The target is the glycan binding protein Y3-like domain-containing protein from Monilinia vaccinii-corymbosi.

Target sequence: MKLFNLSIFTVLSLTSSTAHADCFTTGYVGVPSLAYNQIEKICGEDLAGNLAINLSKGKCLPLQSFHYDFTIYNLKKGQNSLSVGDCVAYMKKQIACSRGGDTSYSNIGWRFVADPNAGDCLH

Starting minibinder: VNIFLRPRFSGDIELPPGMTLRQAADRAAARFLRRVLGLNPSDYTVESRRERIRGVYYYYYRYRSRSGRIVEFRVRATRYRDGRGRNLVRYEVQ

All structures and binding changes described here were predicted by computer, and none was measured in the lab.

The first round changed the binder's Arg50 to Tyr, and with that in place its hold on the target was predicted to loosen sharply. Arg50, in the second strand, had made no lasting contact with the target, yet the variant could not be placed with confidence. The contacts did not explain the loss, and the starting design remained the running best.

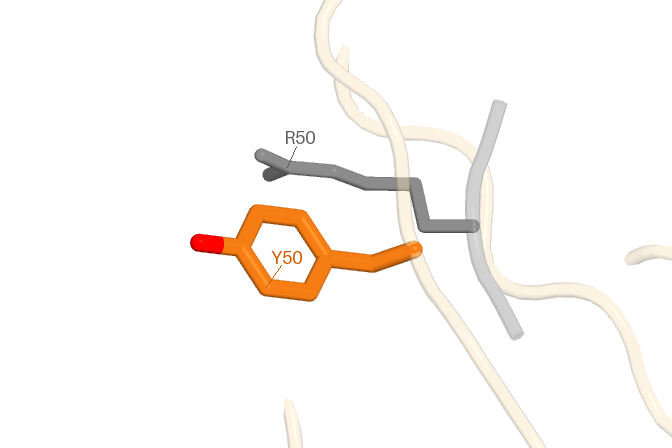
Arg50 to Tyr, with the old side chain gray and the new one orange; target residues are blue in these close-ups, but none is near enough to appear here. The close-ups each come from a single predicted structure, whose polar contacts are dashed; the discussion ignores those that don't recur across predictions.

Next came Ser42 to Glu with Val46 to Ile, which per the model probably impaired recognition severely. The binder's loop residue Ser42 had formed a backbone hydrogen bond with target Lys59 and rested against Pro62 and Cys121. Val46, in the second strand, lay against target Gly58 and paired with it backbone to backbone. No reliable complex emerged. Larger side chains may have crowded this close approach, though neither change could be blamed individually.

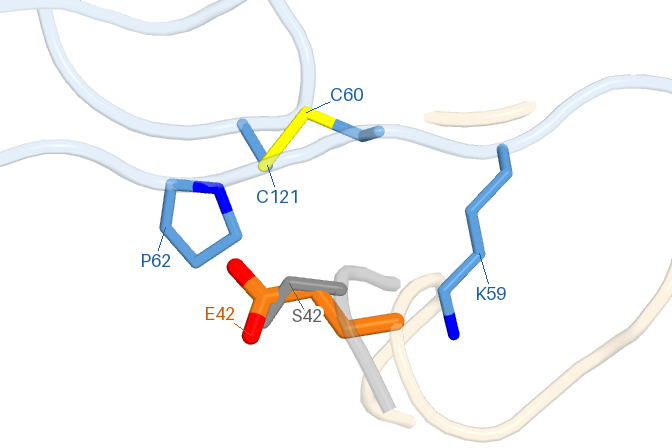
Ser42 to Glu, beside target Lys59, Cys60, Pro62 and Cys121.

Round three combined Tyr44 to His with Arg49 to Glu, and predicted binding was far worse than for the running best. The binder's Tyr44, in the loop before the second strand, had a backbone hydrogen bond with target Lys59, while Arg49 leaned on target Leu55. The variant's position was uncertain. Glu offers a shorter hydrocarbon stretch than Arg for covering a leucine, but the smaller ring at 44 could equally have been responsible.

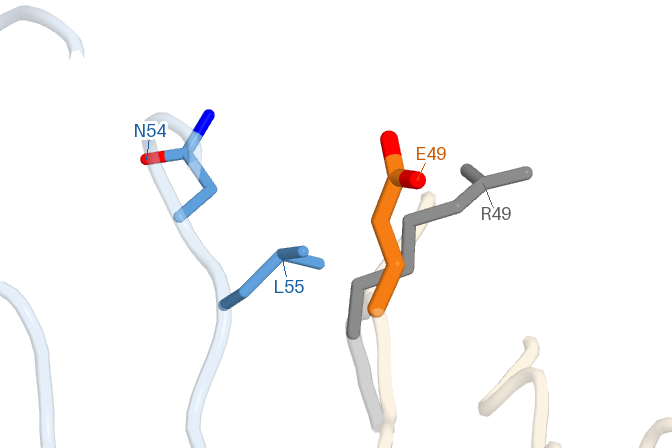
Arg49 to Glu, laid onto the earlier pose, near target Asn54 and Leu55.

For Tyr44 to Trp alone, the model suggested greatly hindered recognition and found no convincing arrangement of the two proteins. Trp can make the same backbone hydrogen bond that Tyr made with target Lys59, so that contact did not account for the result. Perhaps the shape of Tyr helped hold the binder's loop in position, and being aromatic was not enough.

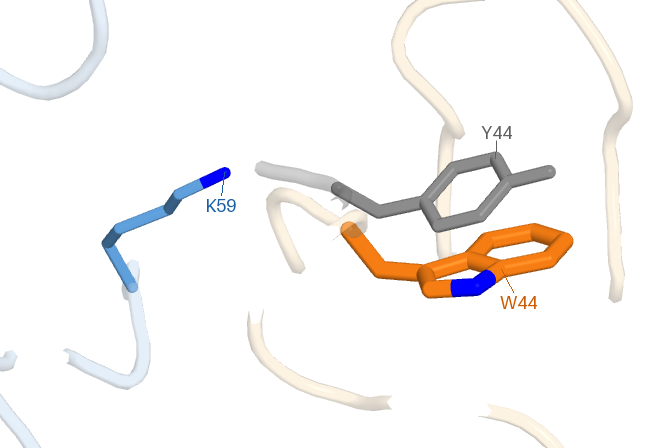
Tyr44 to Trp, next to target Lys59.

The Thr45 to Phe variant was dropped, as it was expected to bind far worse. At the start of the binder's second strand, Thr45 had hydrogen-bonded to target Asp46 and nestled against both that residue and Lys57. The Phe version had no dependable docking position. A plausible reading was that a bulky ring without a hydroxyl suited this polar spot poorly.

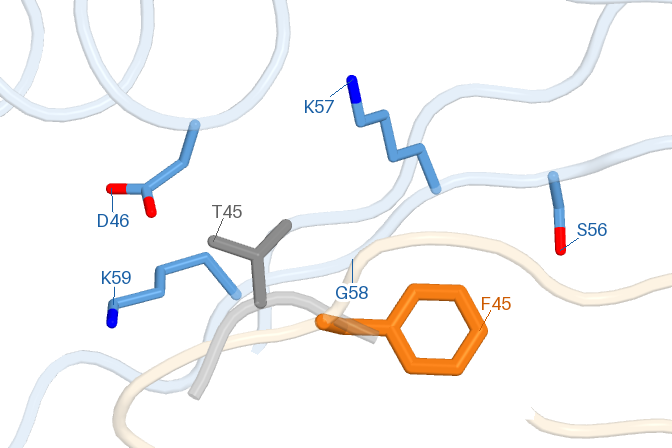
Thr45 to Phe, laid onto the earlier pose, with target Asp46 and Ser56 through Lys59.

In round six, the computed effect of Ser42 to Asn together with Val46 to Glu was strongly detrimental. The binder's contacts from 42 to target Lys59, Pro62 and Cys121, and from 46 to Gly58, gave way to an unresolved binding mode. Glu favors strands less than Val does and is costly to bury, while Asn needs more room than Ser. Either could have mattered.

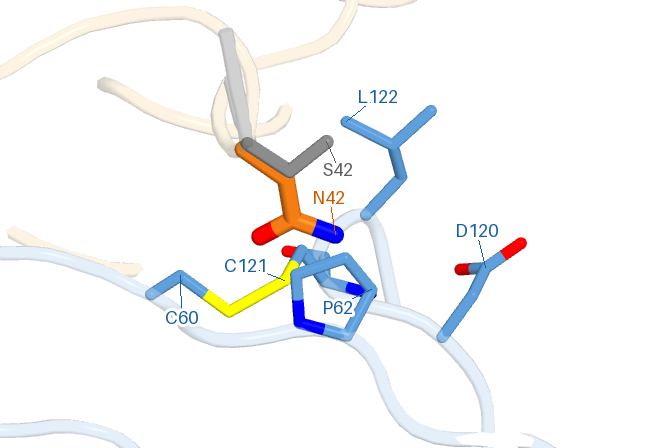
Ser42 to Asn, laid onto the earlier pose, near target Cys60, Pro62 and Asp120 through Leu122.

With Arg27 to Glu and Arg50 to Asp both present, the binder's grip was predicted to weaken greatly. Arg27, in the first helix, had only grazed target His123, and Arg50 had no regular partner on the target. The model could not settle on a complex. Such sparse contacts explained little, although reversing both charges might have disturbed the binder's own fold or its broader attraction to the target.

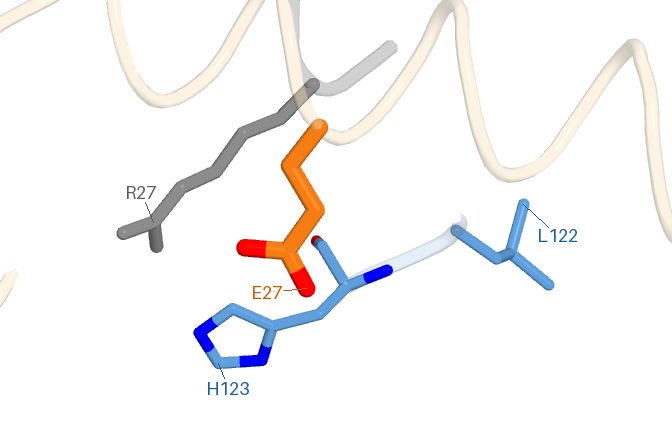
Arg27 to Glu, near target Leu122 and His123.

Round eight tried Arg22 to Glu, which according to the model probably enhanced recognition by a wide margin. In the binder's first helix, Arg22 had hydrogen-bonded to target Ser56, whereas Glu22 lay against target Tyr73. The target's Arg111 was also nearby, so a negative side chain may have suited the area better than a positive one, though no salt bridge was seen. This design became the running best.

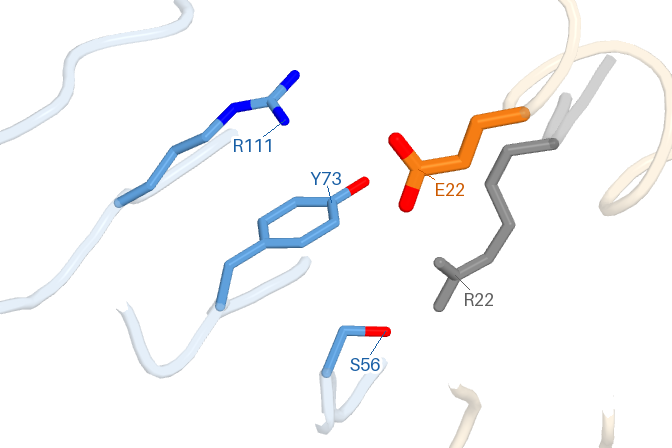
Arg22 to Glu, with target Ser56, Tyr73 and Arg111.

Ala30 to Gln plus Val46 to Glu came out far below the new running best in predicted binding. The binder's helical Ala30 had just brushed target Leu122 and His123, and Val46 still paired with Gly58. The variant could not be docked with any certainty. Glu46 had now appeared in two heavy losses, which made it a suspect, but it was never tested alone.

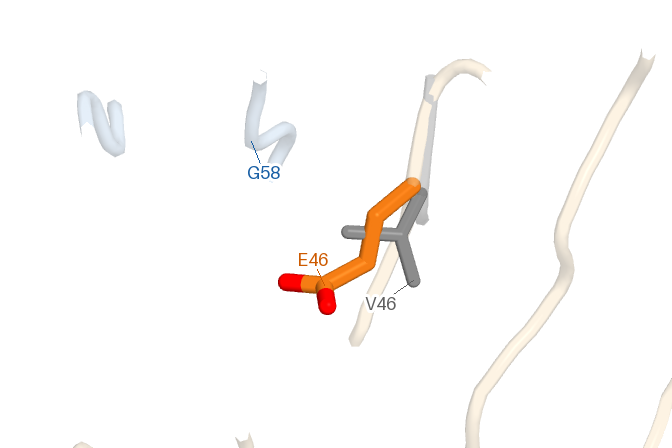
Val46 to Glu, beside target Gly58.

Round ten changed Glu47 to Val, and the model suggested that this badly hindered recognition. Glu47, in the binder's second strand, had lain along target Lys57, and the variant gave no trustworthy placement. Removing an acid from beside a lysine could have cost some attraction, although the contact seen there was only packing.

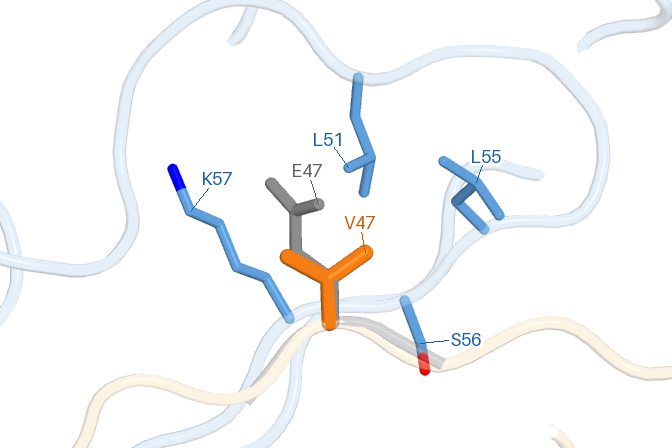
Glu47 to Val, among target Leu51, Leu55, Ser56 and Lys57.

The variant combining Glu47 to Val with Ser48 to Ala was a keeper, predicted to bind better than the running best. The binder's Val47 touched target Leu55 as well as Lys57. Ala48 gave up the side-chain hydrogen bond from Ser48 to target Ser56 but preserved their backbone pairing.

Since Val47 alone had fared so poorly, Ala48 made the difference in that background, and the loss of the acid could not have been the whole story. Possibly, dropping the hydroxyl let the strand settle so that Val could reach the nonpolar Leu55. Ala48 was never tried without Val47, and both were carried forward.

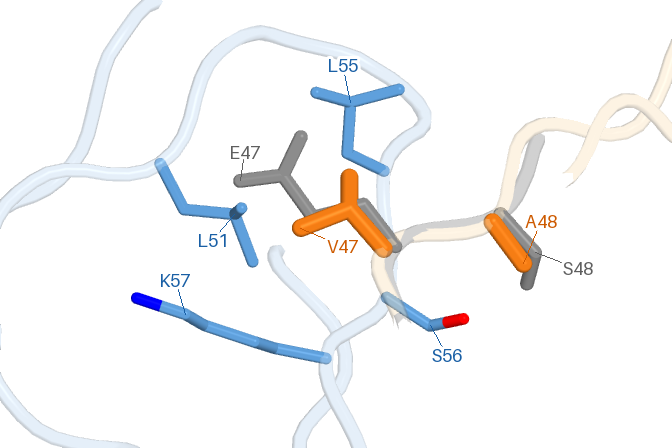
Glu47 to Val and Ser48 to Ala, with target Leu51, Leu55, Ser56 and Lys57.

The modelled effect of Arg6 to Pro with Gly38 to Asn was very unfavorable. Both were binder loop positions with no persistent target contact, yet the complex became too uncertain to interpret. Pro restricts the backbone and Gly allows unusual turns, so the cause may have lain in the binder's own shape.

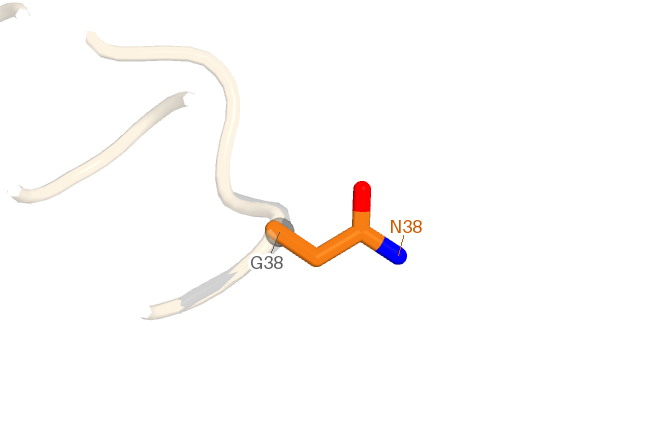
Gly38 to Asn, laid onto the earlier pose, with no target residue close enough to show.

Once Pro7 to Val and Tyr57 to Asp were introduced, the binder's hold was expected to slacken considerably. These binder positions, in a loop and the third strand respectively, had no consistent contact with the target before or after, but the binder shifted its position on the target. That pointed to an indirect effect, which could not be assigned to either change.

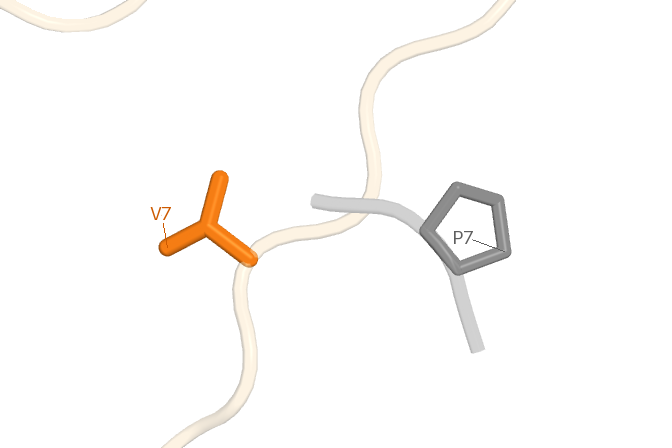
Pro7 to Val, with the old binder laid onto the new pose and no target residue within drawing range.

Round fourteen tested Tyr44 to Gln, which per the model probably did serious harm to recognition. Where the binder's loop had bonded to target Lys59 through the backbone, there was no longer a credible pose. With both the larger Trp and the flexible, polar Gln faring badly alone, and His doing so in a pair, a specific structural role for Tyr seemed likely.

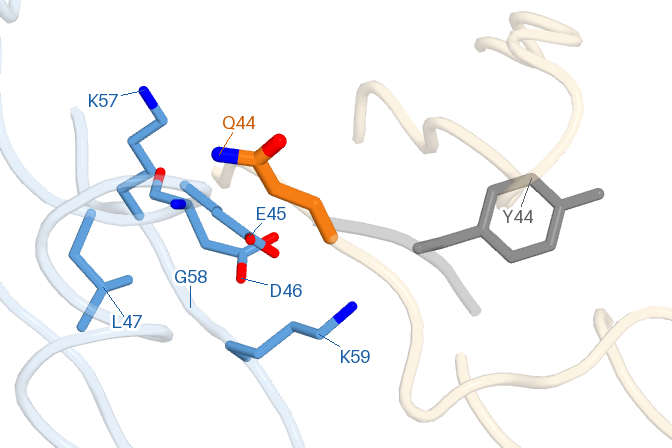
Tyr44 to Gln, laid onto the earlier pose, near target Glu45 through Leu47 and Lys57 through Lys59.

Phe9 to Asp together with Asp26 to Ala improved on the running best in predicted binding. Neither binder position, 9 in the first strand or 26 in the first helix, held a stable contact with the target in either version. However, the binder's Gln23 gained a hydrogen bond to target Asp115. Ala favors helices, and removing an acid about a turn from Gln23 may have eased the approach to Asp115, but the two changes were not separated. Both were kept.

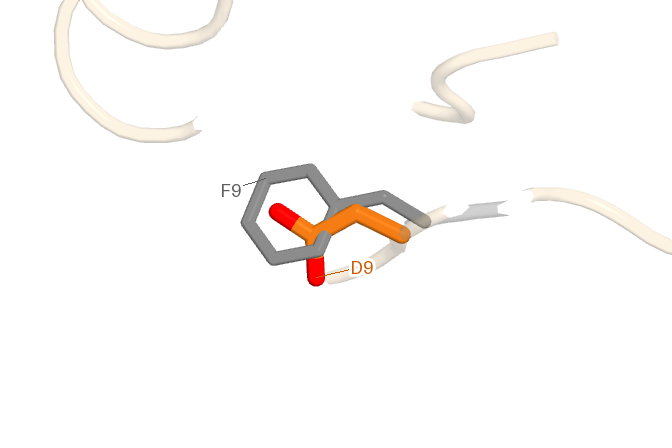
Phe9 to Asp, with no target residue near enough to be drawn.

For Val47 to Arg, the model suggested much poorer recognition. The binder's Val47 had sat against target Leu55 and Lys57, and the Arg variant had no well-defined place on the target. A long, positive side chain would likely be repelled by Lys57 and fit less neatly against Leu55, whereas both Glu and Val had been accommodated in the right setting.

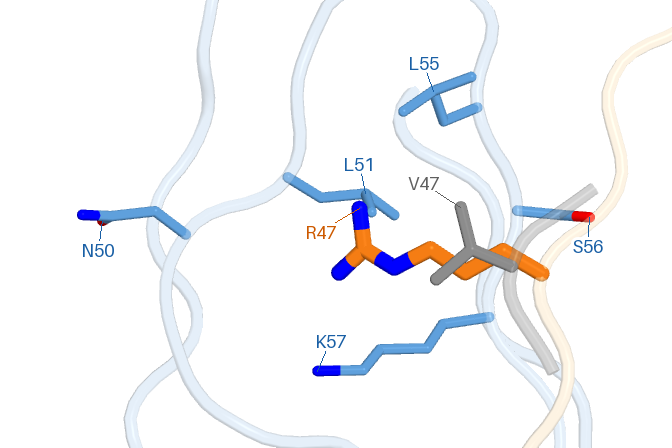
Val47 to Arg, laid onto the earlier pose, among target Asn50, Leu51 and Leu55 through Lys57.

The variant carrying Arg27 to Tyr and Ala48 to Phe was set aside, with far weaker predicted binding. By then the binder's Arg27 rested against target His123, and Ala48 paired with the backbone of Ser56. The model lost confidence in the complex. Phe may have been too big where Ser and Ala had fitted, though the loss of Arg27 could also have contributed.

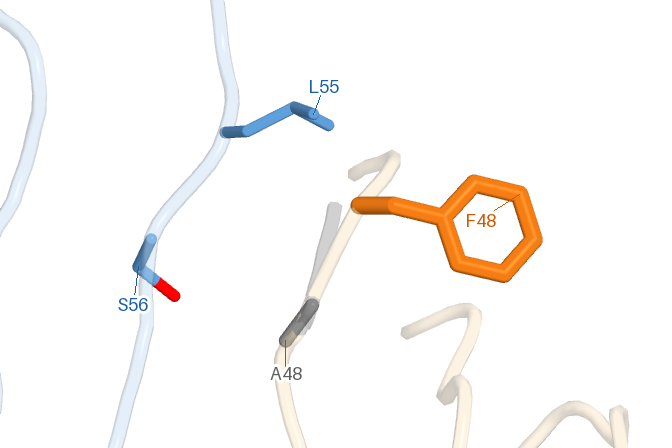
Ala48 to Phe, laid onto the earlier pose, beside target Leu55 and Ser56.

The best design overall was the one from round fifteen, carrying Phe9 to Asp, Arg22 to Glu, Asp26 to Ala, Glu47 to Val and Ser48 to Ala. Its interface was modelled with confidence, and it was predicted to bind far better than the starting design.

Final sequence: VNIFLRPRDSGDIELPPGMTLEQAAARAAARFLRRVLGLNPSDYTVVARRERIRGVYYYYYRYRSRSGRIVEFRVRATRYRDGRGRNLVRYEVQ

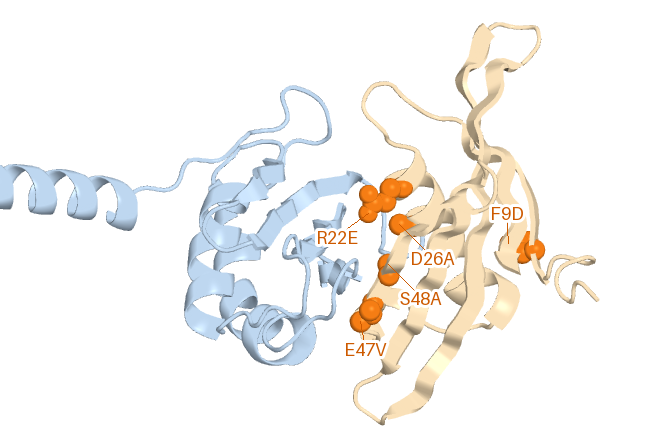
The whole final complex, with the target pale blue, the binder pale orange and the side chains that differ from the start as orange spheres.

Taken together, the predictions favored a binder that laid a strand along the target's Leu55 to Lys59 stretch. Binder Val46 and Ala48 paired with the backbones of target Gly58 and Ser56, while Ser42 and Tyr44 made backbone hydrogen bonds with Lys59. The favored side chains were mostly compact: Ser42 by target Pro62 and Cys121, Thr45 with its hydroxyl toward Asp46, Val46 over Gly58, and Val47 against Leu55 and Lys57, provided Ala48 accompanied it. Binder Tyr44 tolerated none of the replacements tried, and Arg49 covered target Leu55.

In the binder's helix, the predictions preferred an acidic Glu22, which in the final design both packed against and hydrogen-bonded to target Tyr73. Polar Gln23 reached target Asp115, and the long side chains of Arg27 and Arg34 met His123 and Leu122. From a loop, binder Arg66 added a salt bridge to target Glu45.

The predictions argued against a bulky ring at binder position 45, a positive charge at 47 and Val47 next to Ser48. They also disfavored larger residues at 42, 46 and 48 and the replacement of Arg27, though that evidence came only from paired changes. Even positions without target contacts, such as Arg50, called for care.